How does a small protein hold on to a surface crowded with negative charge? Carboxylates are comfortable in water, and a binder that covers them must make up for the water it displaces. That is the problem posed by this site on an actinomycete protein containing the putative catalytic core domain of the NTP pyrophosphohydrolase MazG.

The target sequence is: MTSDAARDLVAISAWLDAHNGTRDPEAITWARIAKVSEEHGEAVAAFIGATGQNPRKGVTHTLDDVVDELLDVAVTALGAVEHLRGNRGEALDLLAAKIARVADRTRHAPAVSPTAHPTAPTP

The starting binder is a nanobody: QVQLQESGGGLVQAGGSLRLSCAGSGRTAILRAVAWFRQAPGKEREFVSSIKLRTGSTVYRDSVKGRFTIARDNAANAVYLQMNSLKPEDTAVYYCAAARSLFGYDYWGQGTQVTVSS

Modelled complex:
Amino acid sequence: MTSDAARDLVAISAWLDAHNGTRDPEAITWARIAKVSEEHGEAVAAFIGATGQNPRKGVTHTLDDVVDELLDVAVTALGAVEHLRGNRGEALDLLAAKIARVADRTRHAPAVSPTAHPTAPTP
Amino acid sequence: QVQLQESGGGLVQAGGSLRLSCAGSGRTAILRAVAWFRQAPGKEREFVSSIKLRTGSTVYRDSVKGRFTIARDNAANAVYLQMNSLKPEDTAVYYCAAARSLFGYDYWGQGTQVTVSS
Repeated sequence: MTSDAARDLVAISAWLDAHNGTRDPEAITWARIAKVSEEHGEAVAAFIGATGQNPRKGVTHTLDDVVDELLDVAVTALGAVEHLRGNRGEALDLLAAKIARVADRTRHAPAVSPTAHPTAPTP
Repeated sequence: QVQLQESGGGLVQAGGSLRLSCAGSGRTAILRAVAWFRQAPGKEREFVSSIKLRTGSTVYRDSVKGRFTIARDNAANAVYLQMNSLKPEDTAVYYCAAARSLFGYDYWGQGTQVTVSS
């Protein structure tokens, strides 16, 4: 993980904090968390556009647009982690540790087989 | 891949009104927000107003609240800024800008001059 990306996430988080101005800390935290939901909504809208689900508009987006919106969700979420951790550049290391823990769990999850119970759906 | 074109600027007396329009062309479906900025000579560019395209939610600079209205014209694929009760301090070049993400404005028009005389 590069230090340039960690510094850039801190800068993004600080920029968003400045946009929230003098709001009380809880309101800022709610706003940062709510921005993740807003970005998710844009990803949904992009996929609706990529599949042409609005017949009046047809296909208006590409799968690359969907990828871009999903990456915006990730950047927004990691920026919120930076905010909660005081903008100290910790978010990417925390993400890397989380990914490692999740990957380890999936390596130990039972596979579906003819002689085993079905794997539970992901939550 | 998005182009923006402002129109509607001009000279007006204090207390008068102008309506600016920002017409979009190209891949406008990817845009999430449109905003107006303005820049007076020798000053930094400043935010005036914005509208989120999916929800219609609007934001205004305090000094223009109650005088300016930003709105979307879906039929014309455009956003307009209705400016009422204009004051000499509103004199500036007004820029239309559009954002693909919450991380800033990616597309800019060339600007239109608004001059308010006393």

Numbering is sequential along each chain and follows no antibody scheme. The structures and binding effects described here are predictions, not measurements, and may be mistaken.

At the start, binder R27 and R32 in CDR1 form salt bridges with target D65 and E39, respectively. In CDR2, K52 pairs with target E38 and R54 with target E42. In CDR3, R100 bridges to target E69 and D72, while L102 and F103 rest against a largely nonpolar patch. Each step changes the best design so far, called the parent, and is judged against it.

Step 1 is R100L, in CDR3, which makes for a worse predicted binder against the target. Arginine pairs with target E69 and D72, whereas leucine offers these carboxylates neither charge nor hydrogen bonds. The variant cannot be placed reliably on the target, so the lost pairing is an inferred cause.

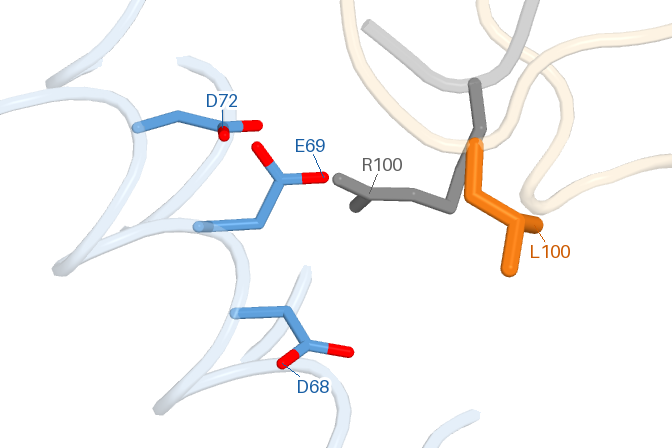
R100L is shown near target D68, E69 and D72, with the old side chain gray, the new one orange and the target residues blue. The close-ups each come from a single predicted structure, whose polar contacts are dashed; some don't hold up in repeat predictions, and the text doesn't count them.

Step 2 combines R32K and F103R, and the variant's modelled grip is looser than before. Lysine keeps the charge facing target E39, but arginine puts a charge where F103 lay against target I12, D72 and V75. Lost nonpolar packing is plausible, though there is no dependable pose and the two changes cannot be separated.

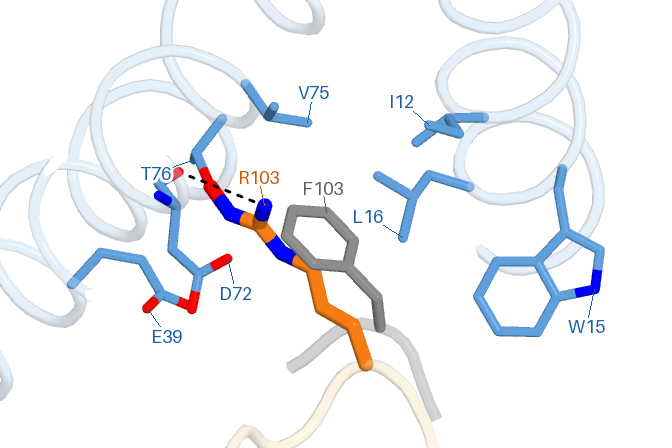
F103R is shown among target I12, W15, L16, D72 and V75.

Step 3 places R54D and L102V in the parent, and the pair seems unfavorable to predicted binding. Aspartate would confront target E42 with a like charge where arginine made a salt bridge. The shorter valine may also fail to reach target L16 and E39. Either could contribute.

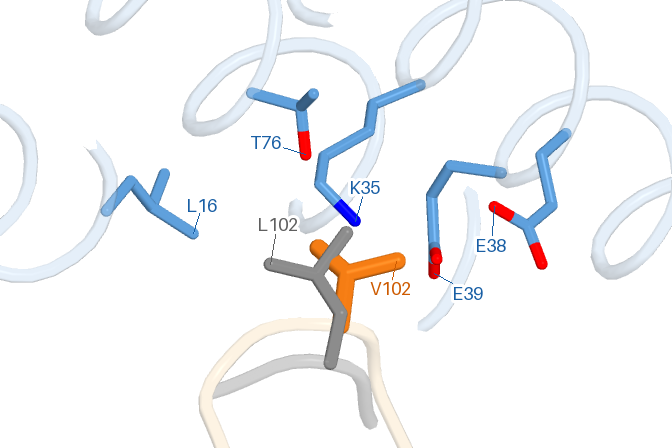
L102V is shown beside target L16, K35, E38 and E39.

Following A29P and R54I in step 4, the complex shows impaired binding in the model. In CDR1, A29 only grazes target T60 and H61, so it has little contact to lose, although proline may strain the loop. Isoleucine cannot replace the salt bridge from R54 to target E42.

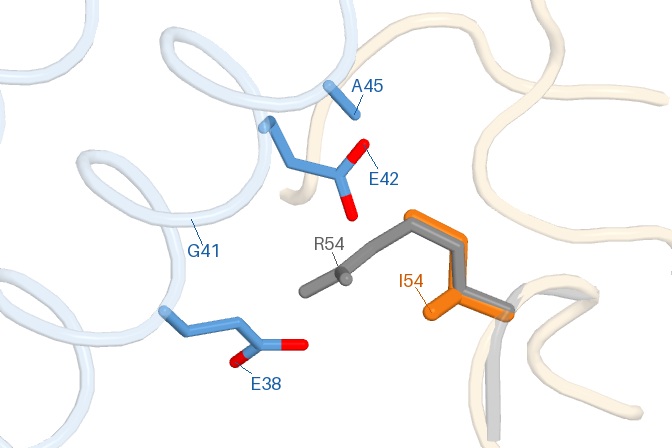
R54I, overlaid on the parent's pose, is shown with target E38, G41, E42 and A45.

Step 5 brings together A29P, R54I and S101G, which make for a worse predicted binder. In CDR3, S101 lies at the edge of contact with target D72. Removing its side chain does not rescue the other two changes, and the charge facing target E42 is still missing.

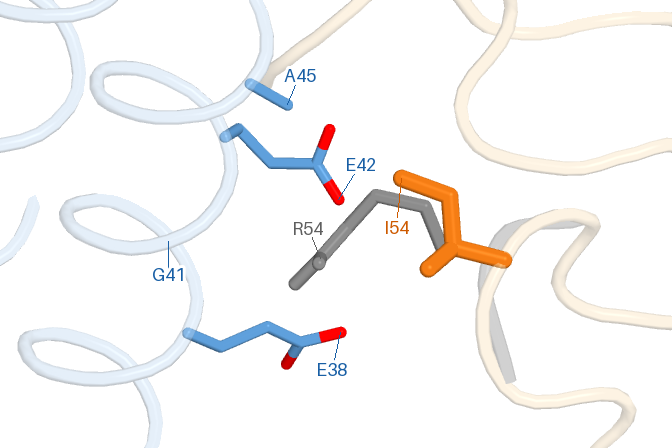
R54I from this variant is laid onto the parent's pose beside target E38, G41, E42 and A45.

Step 6 pairs I30V with L102R, and the computed grip is tighter than before. In CDR1, valine brushes target H61 and D65 just as isoleucine did. R102 keeps the packing against target L16 and E39, extends it to K35 and adds a salt bridge with E39. Arginine's long stem can pack while its tip pairs with an acid, which may explain the gain, although neither change is tested alone. This variant becomes the parent.

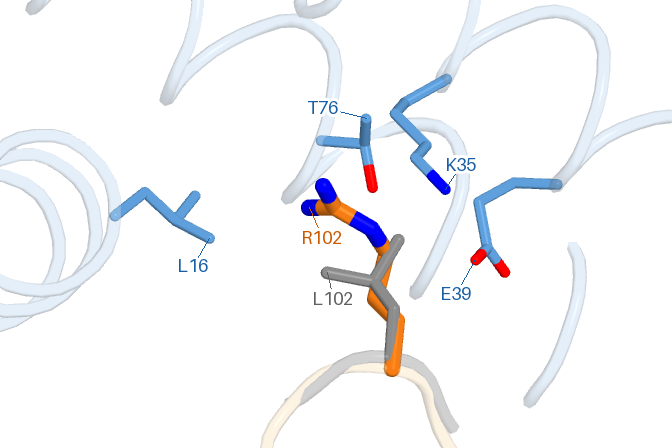
L102R is shown with target L16, K35, E39 and T76.

Step 7 introduces R100K, which seems inconsequential for predicted binding. In this parent, R100 bridges to target D65 and D68, while lysine only skims D68 and E69. The contacts do not explain why losing those bridges costs so little. The parent keeps R100.

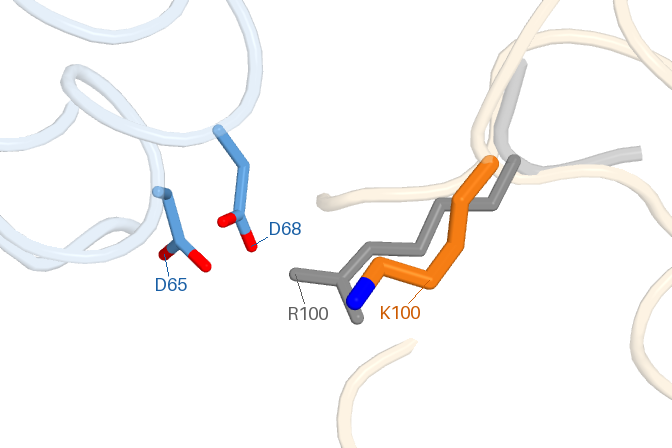
R100K is shown next to target D65 and D68.

Following R32K, R102L and F103Y in step 8, the complex shows improved predicted binding. K32 retains arginine's contacts with target E39 and E42 and adds salt bridges to E69 and D72, suggesting that its compact charged tip fits well among the acids. The restored L102 gives up the E39 bridge and leans on target E38. Y103 still meets target I12, trades V75 for K35 and hydrogen bonds to T76, something a phenylalanine side chain cannot do.

CDR2 adjusts too. Binder K52 packs against target E38 and no longer sits near the like charge of K35, while binder R54 gains a hydrogen bond to the E38 backbone and contact with G41. The credit belongs to the three changes together, and all pass into the new parent.

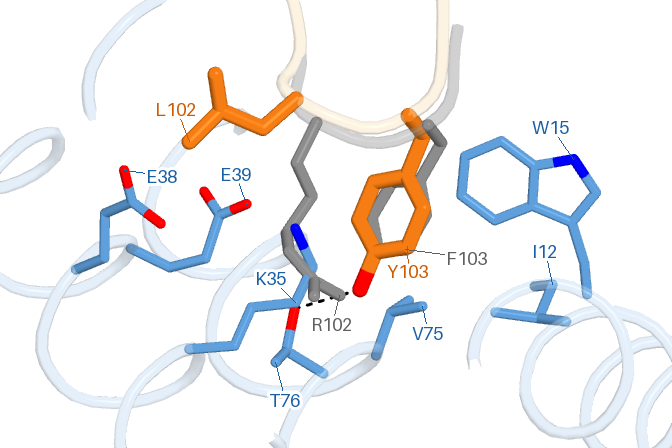
F103Y and R102L are shown with target I12, K35, E38, E39, V75 and T76.

Step 9 tries V30I and L102I, which make for a worse binder in the prediction. Position 30 stays on the fringe of target H61 and D65. I102 packs against target K35 instead of E38, binder Y103 shifts from K35 to V75, and binder K52 again lies near the positive K35. Isoleucine branches closer to the backbone than leucine and may reseat the loop less comfortably, though its effect is not isolated. The parent stands.

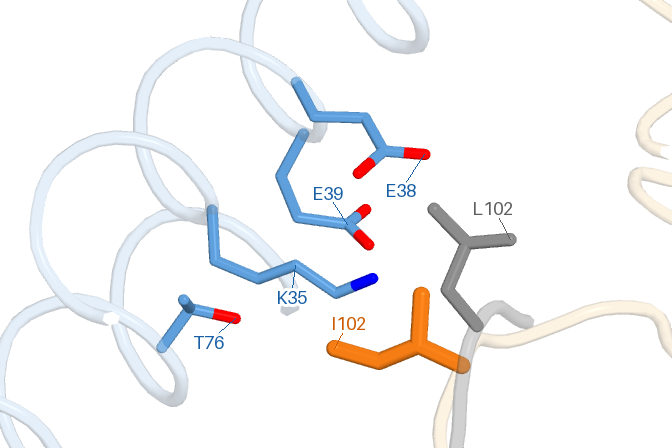
L102I is shown near target K35, E38, E39 and T76.

Step 10 combines R27A, K32R and R54L, and the expected grip is far looser than before. Alanine cannot keep the salt bridge from R27 to target D65, nor leucine the one from R54 to E42. Arginine at 32 previously lacked lysine's bridges to target E69 and D72. No trustworthy pose emerges to help apportion the damage.

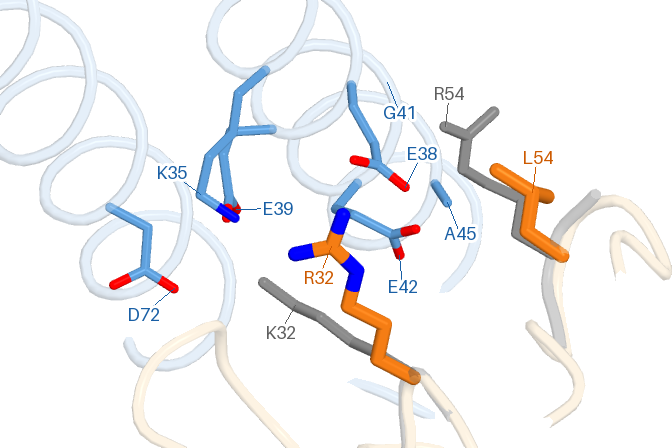
K32R and R54L, overlaid on the parent's pose, are shown with target E38, E39, G41, E42 and D72.

Step 11 places R54P alone in the parent, where it seems strongly unfavorable to predicted binding. R54 lies over target G41 and E42, pairs with E42 and hydrogen bonds to the backbone of E38. Proline lacks both the reach and the charge, and it also constrains the backbone. The position clearly matters in the model, though distortion of CDR2 may add to the loss.

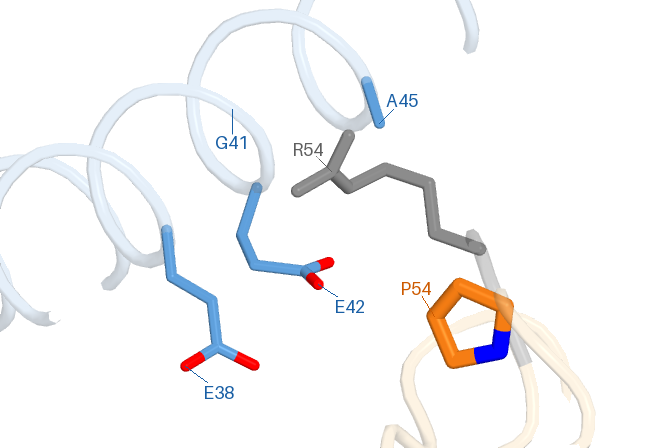
R54P is shown facing target E38, G41, E42 and A45.

Following R54S and Y103F in step 12, computed binding is severely impaired. Serine is short and neutral, so it is unlikely to replace arginine at target E38 and E42. Phenylalanine keeps the ring at 103 but drops the hydroxyl available to target T76. Both losses may count.

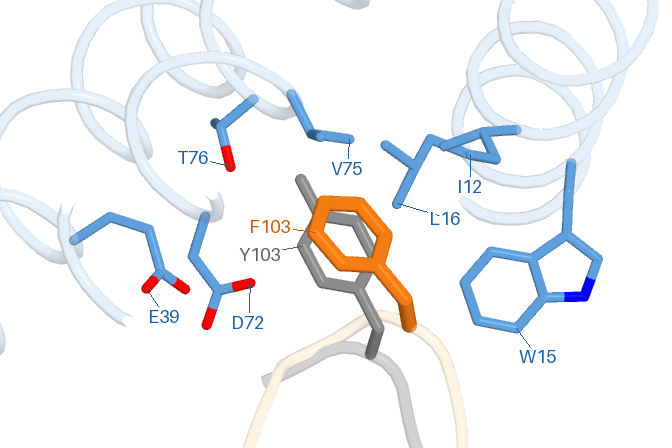
Y103F is shown among target I12, W15, L16, V75 and T76.

Step 13 is S101G, which makes for a better predicted binder. Like serine, glycine has only glancing contact with target D72, but its neighbors rearrange. Binder L102 leaves target E38 to settle against E39, D72 and V75, while Y103 loses its hydrogen bond to T76. Glycine's flexibility probably lets CDR3 seat more snugly, and that hydrogen bond appears dispensable. The same change was part of a losing variant in step 5, so a failed combination need not condemn every member. G101 enters the parent.

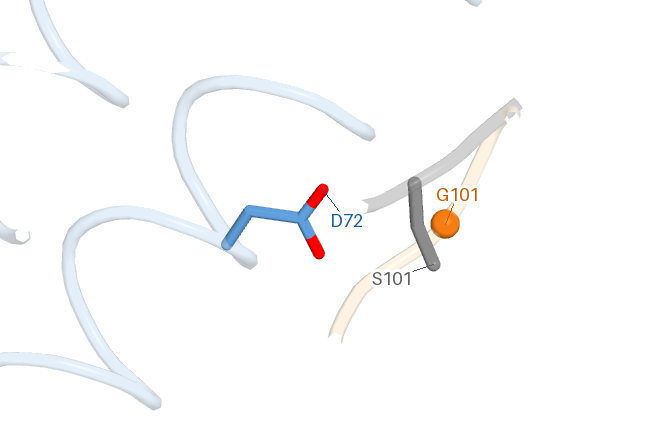
S101G is shown beside target D72.

Step 14 combines K32E, R54S and R100E, and the modelled grip is much looser than before. In the parent, K32 pairs with target E39, E69 and D72, R54 with E42, and R100 with D65 and D68. Reversing two of these charges and removing the third probably turns attraction into repulsion.

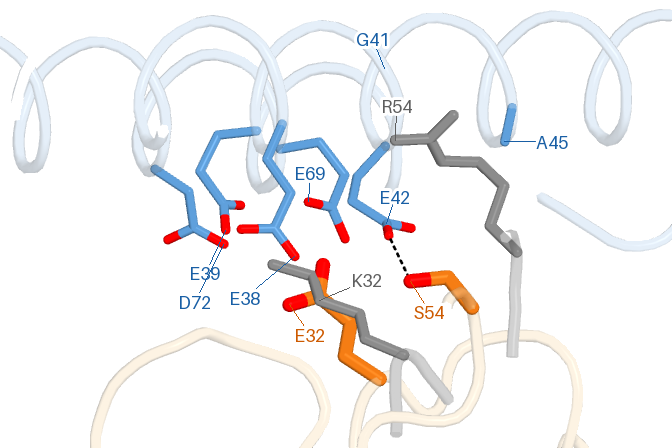
K32E and R54S are shown with target E38, E39, E42, E69 and D72.

Step 15 introduces R27Q, which seems unfavorable to predicted binding. Arginine forms a salt bridge with target D65, whereas glutamine finds no lasting contact, and binder L102 also loses touch with target T76. Since glutamine is polar but neutral, the result suggests that polarity cannot stand in for arginine's charge and reach. R27 stays.

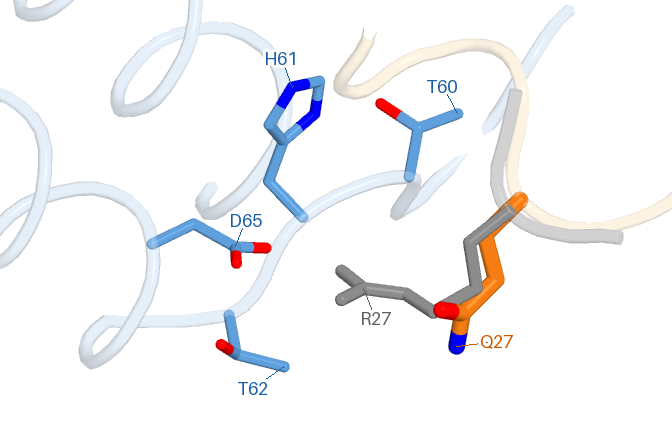
R27Q is shown near target T60, H61, T62 and D65.

Following K52Y, L102F and Y103D in step 16, predicted binding is greatly impaired. Tyrosine forfeits the salt bridge from K52 to target E38, phenylalanine may crowd leucine's space, and aspartate puts a charge where Y103 covered target I12, W15, L16 and K35. With no reliable pose, each remains only a possible cause.

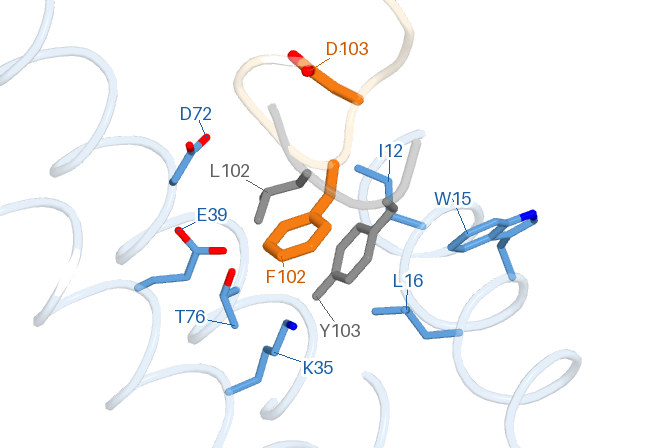
L102F and Y103D are shown among target I12, W15, L16, K35, E39 and D72.

The best design is the one from step 13. It carries I30V, R32K, S101G and F103Y and is predicted to bind far better than the start, with moderate confidence in its modelled interface.

Its sequence is: QVQLQESGGGLVQAGGSLRLSCAGSGRTAVLKAVAWFRQAPGKEREFVSSIKLRTGSTVYRDSVKGRFTIARDNAANAVYLQMNSLKPEDTAVYYCAAARGLYGYDYWGQGTQVTVSS

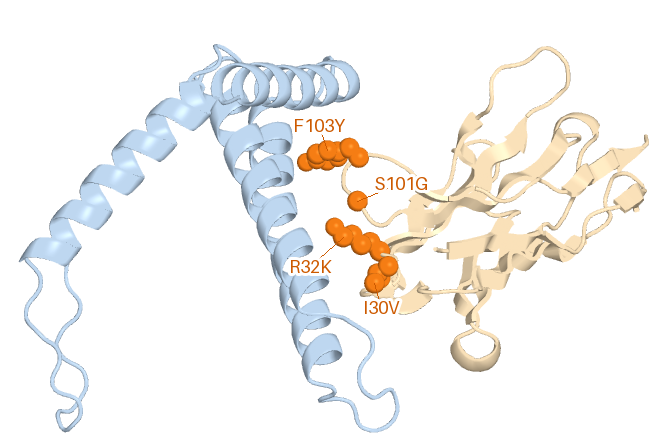
The final complex is shown with the target pale blue, the binder pale orange and the side chains that differ from the start as orange spheres.

For this target, the predictions favor positive side chains matched to its acids: binder R27 at D65, K32 among E39, E69 and D72, K52 at E38, and R54 at E42 and the E38 backbone. Binder R100 pairs with target D65 and D68, although lysine does about as well there. In CDR3, they favor a flexible G101, a leucine at 102 against target E39, D72, V75 and T76, and an aromatic Y103 over I12, W15, L16 and K35. They argue against neutralizing or reversing the positive charges, and every variant lacking R54 fares worse. Variants with valine or isoleucine at 102, or a charge at 103, are also disfavored, though that evidence comes only from combined changes.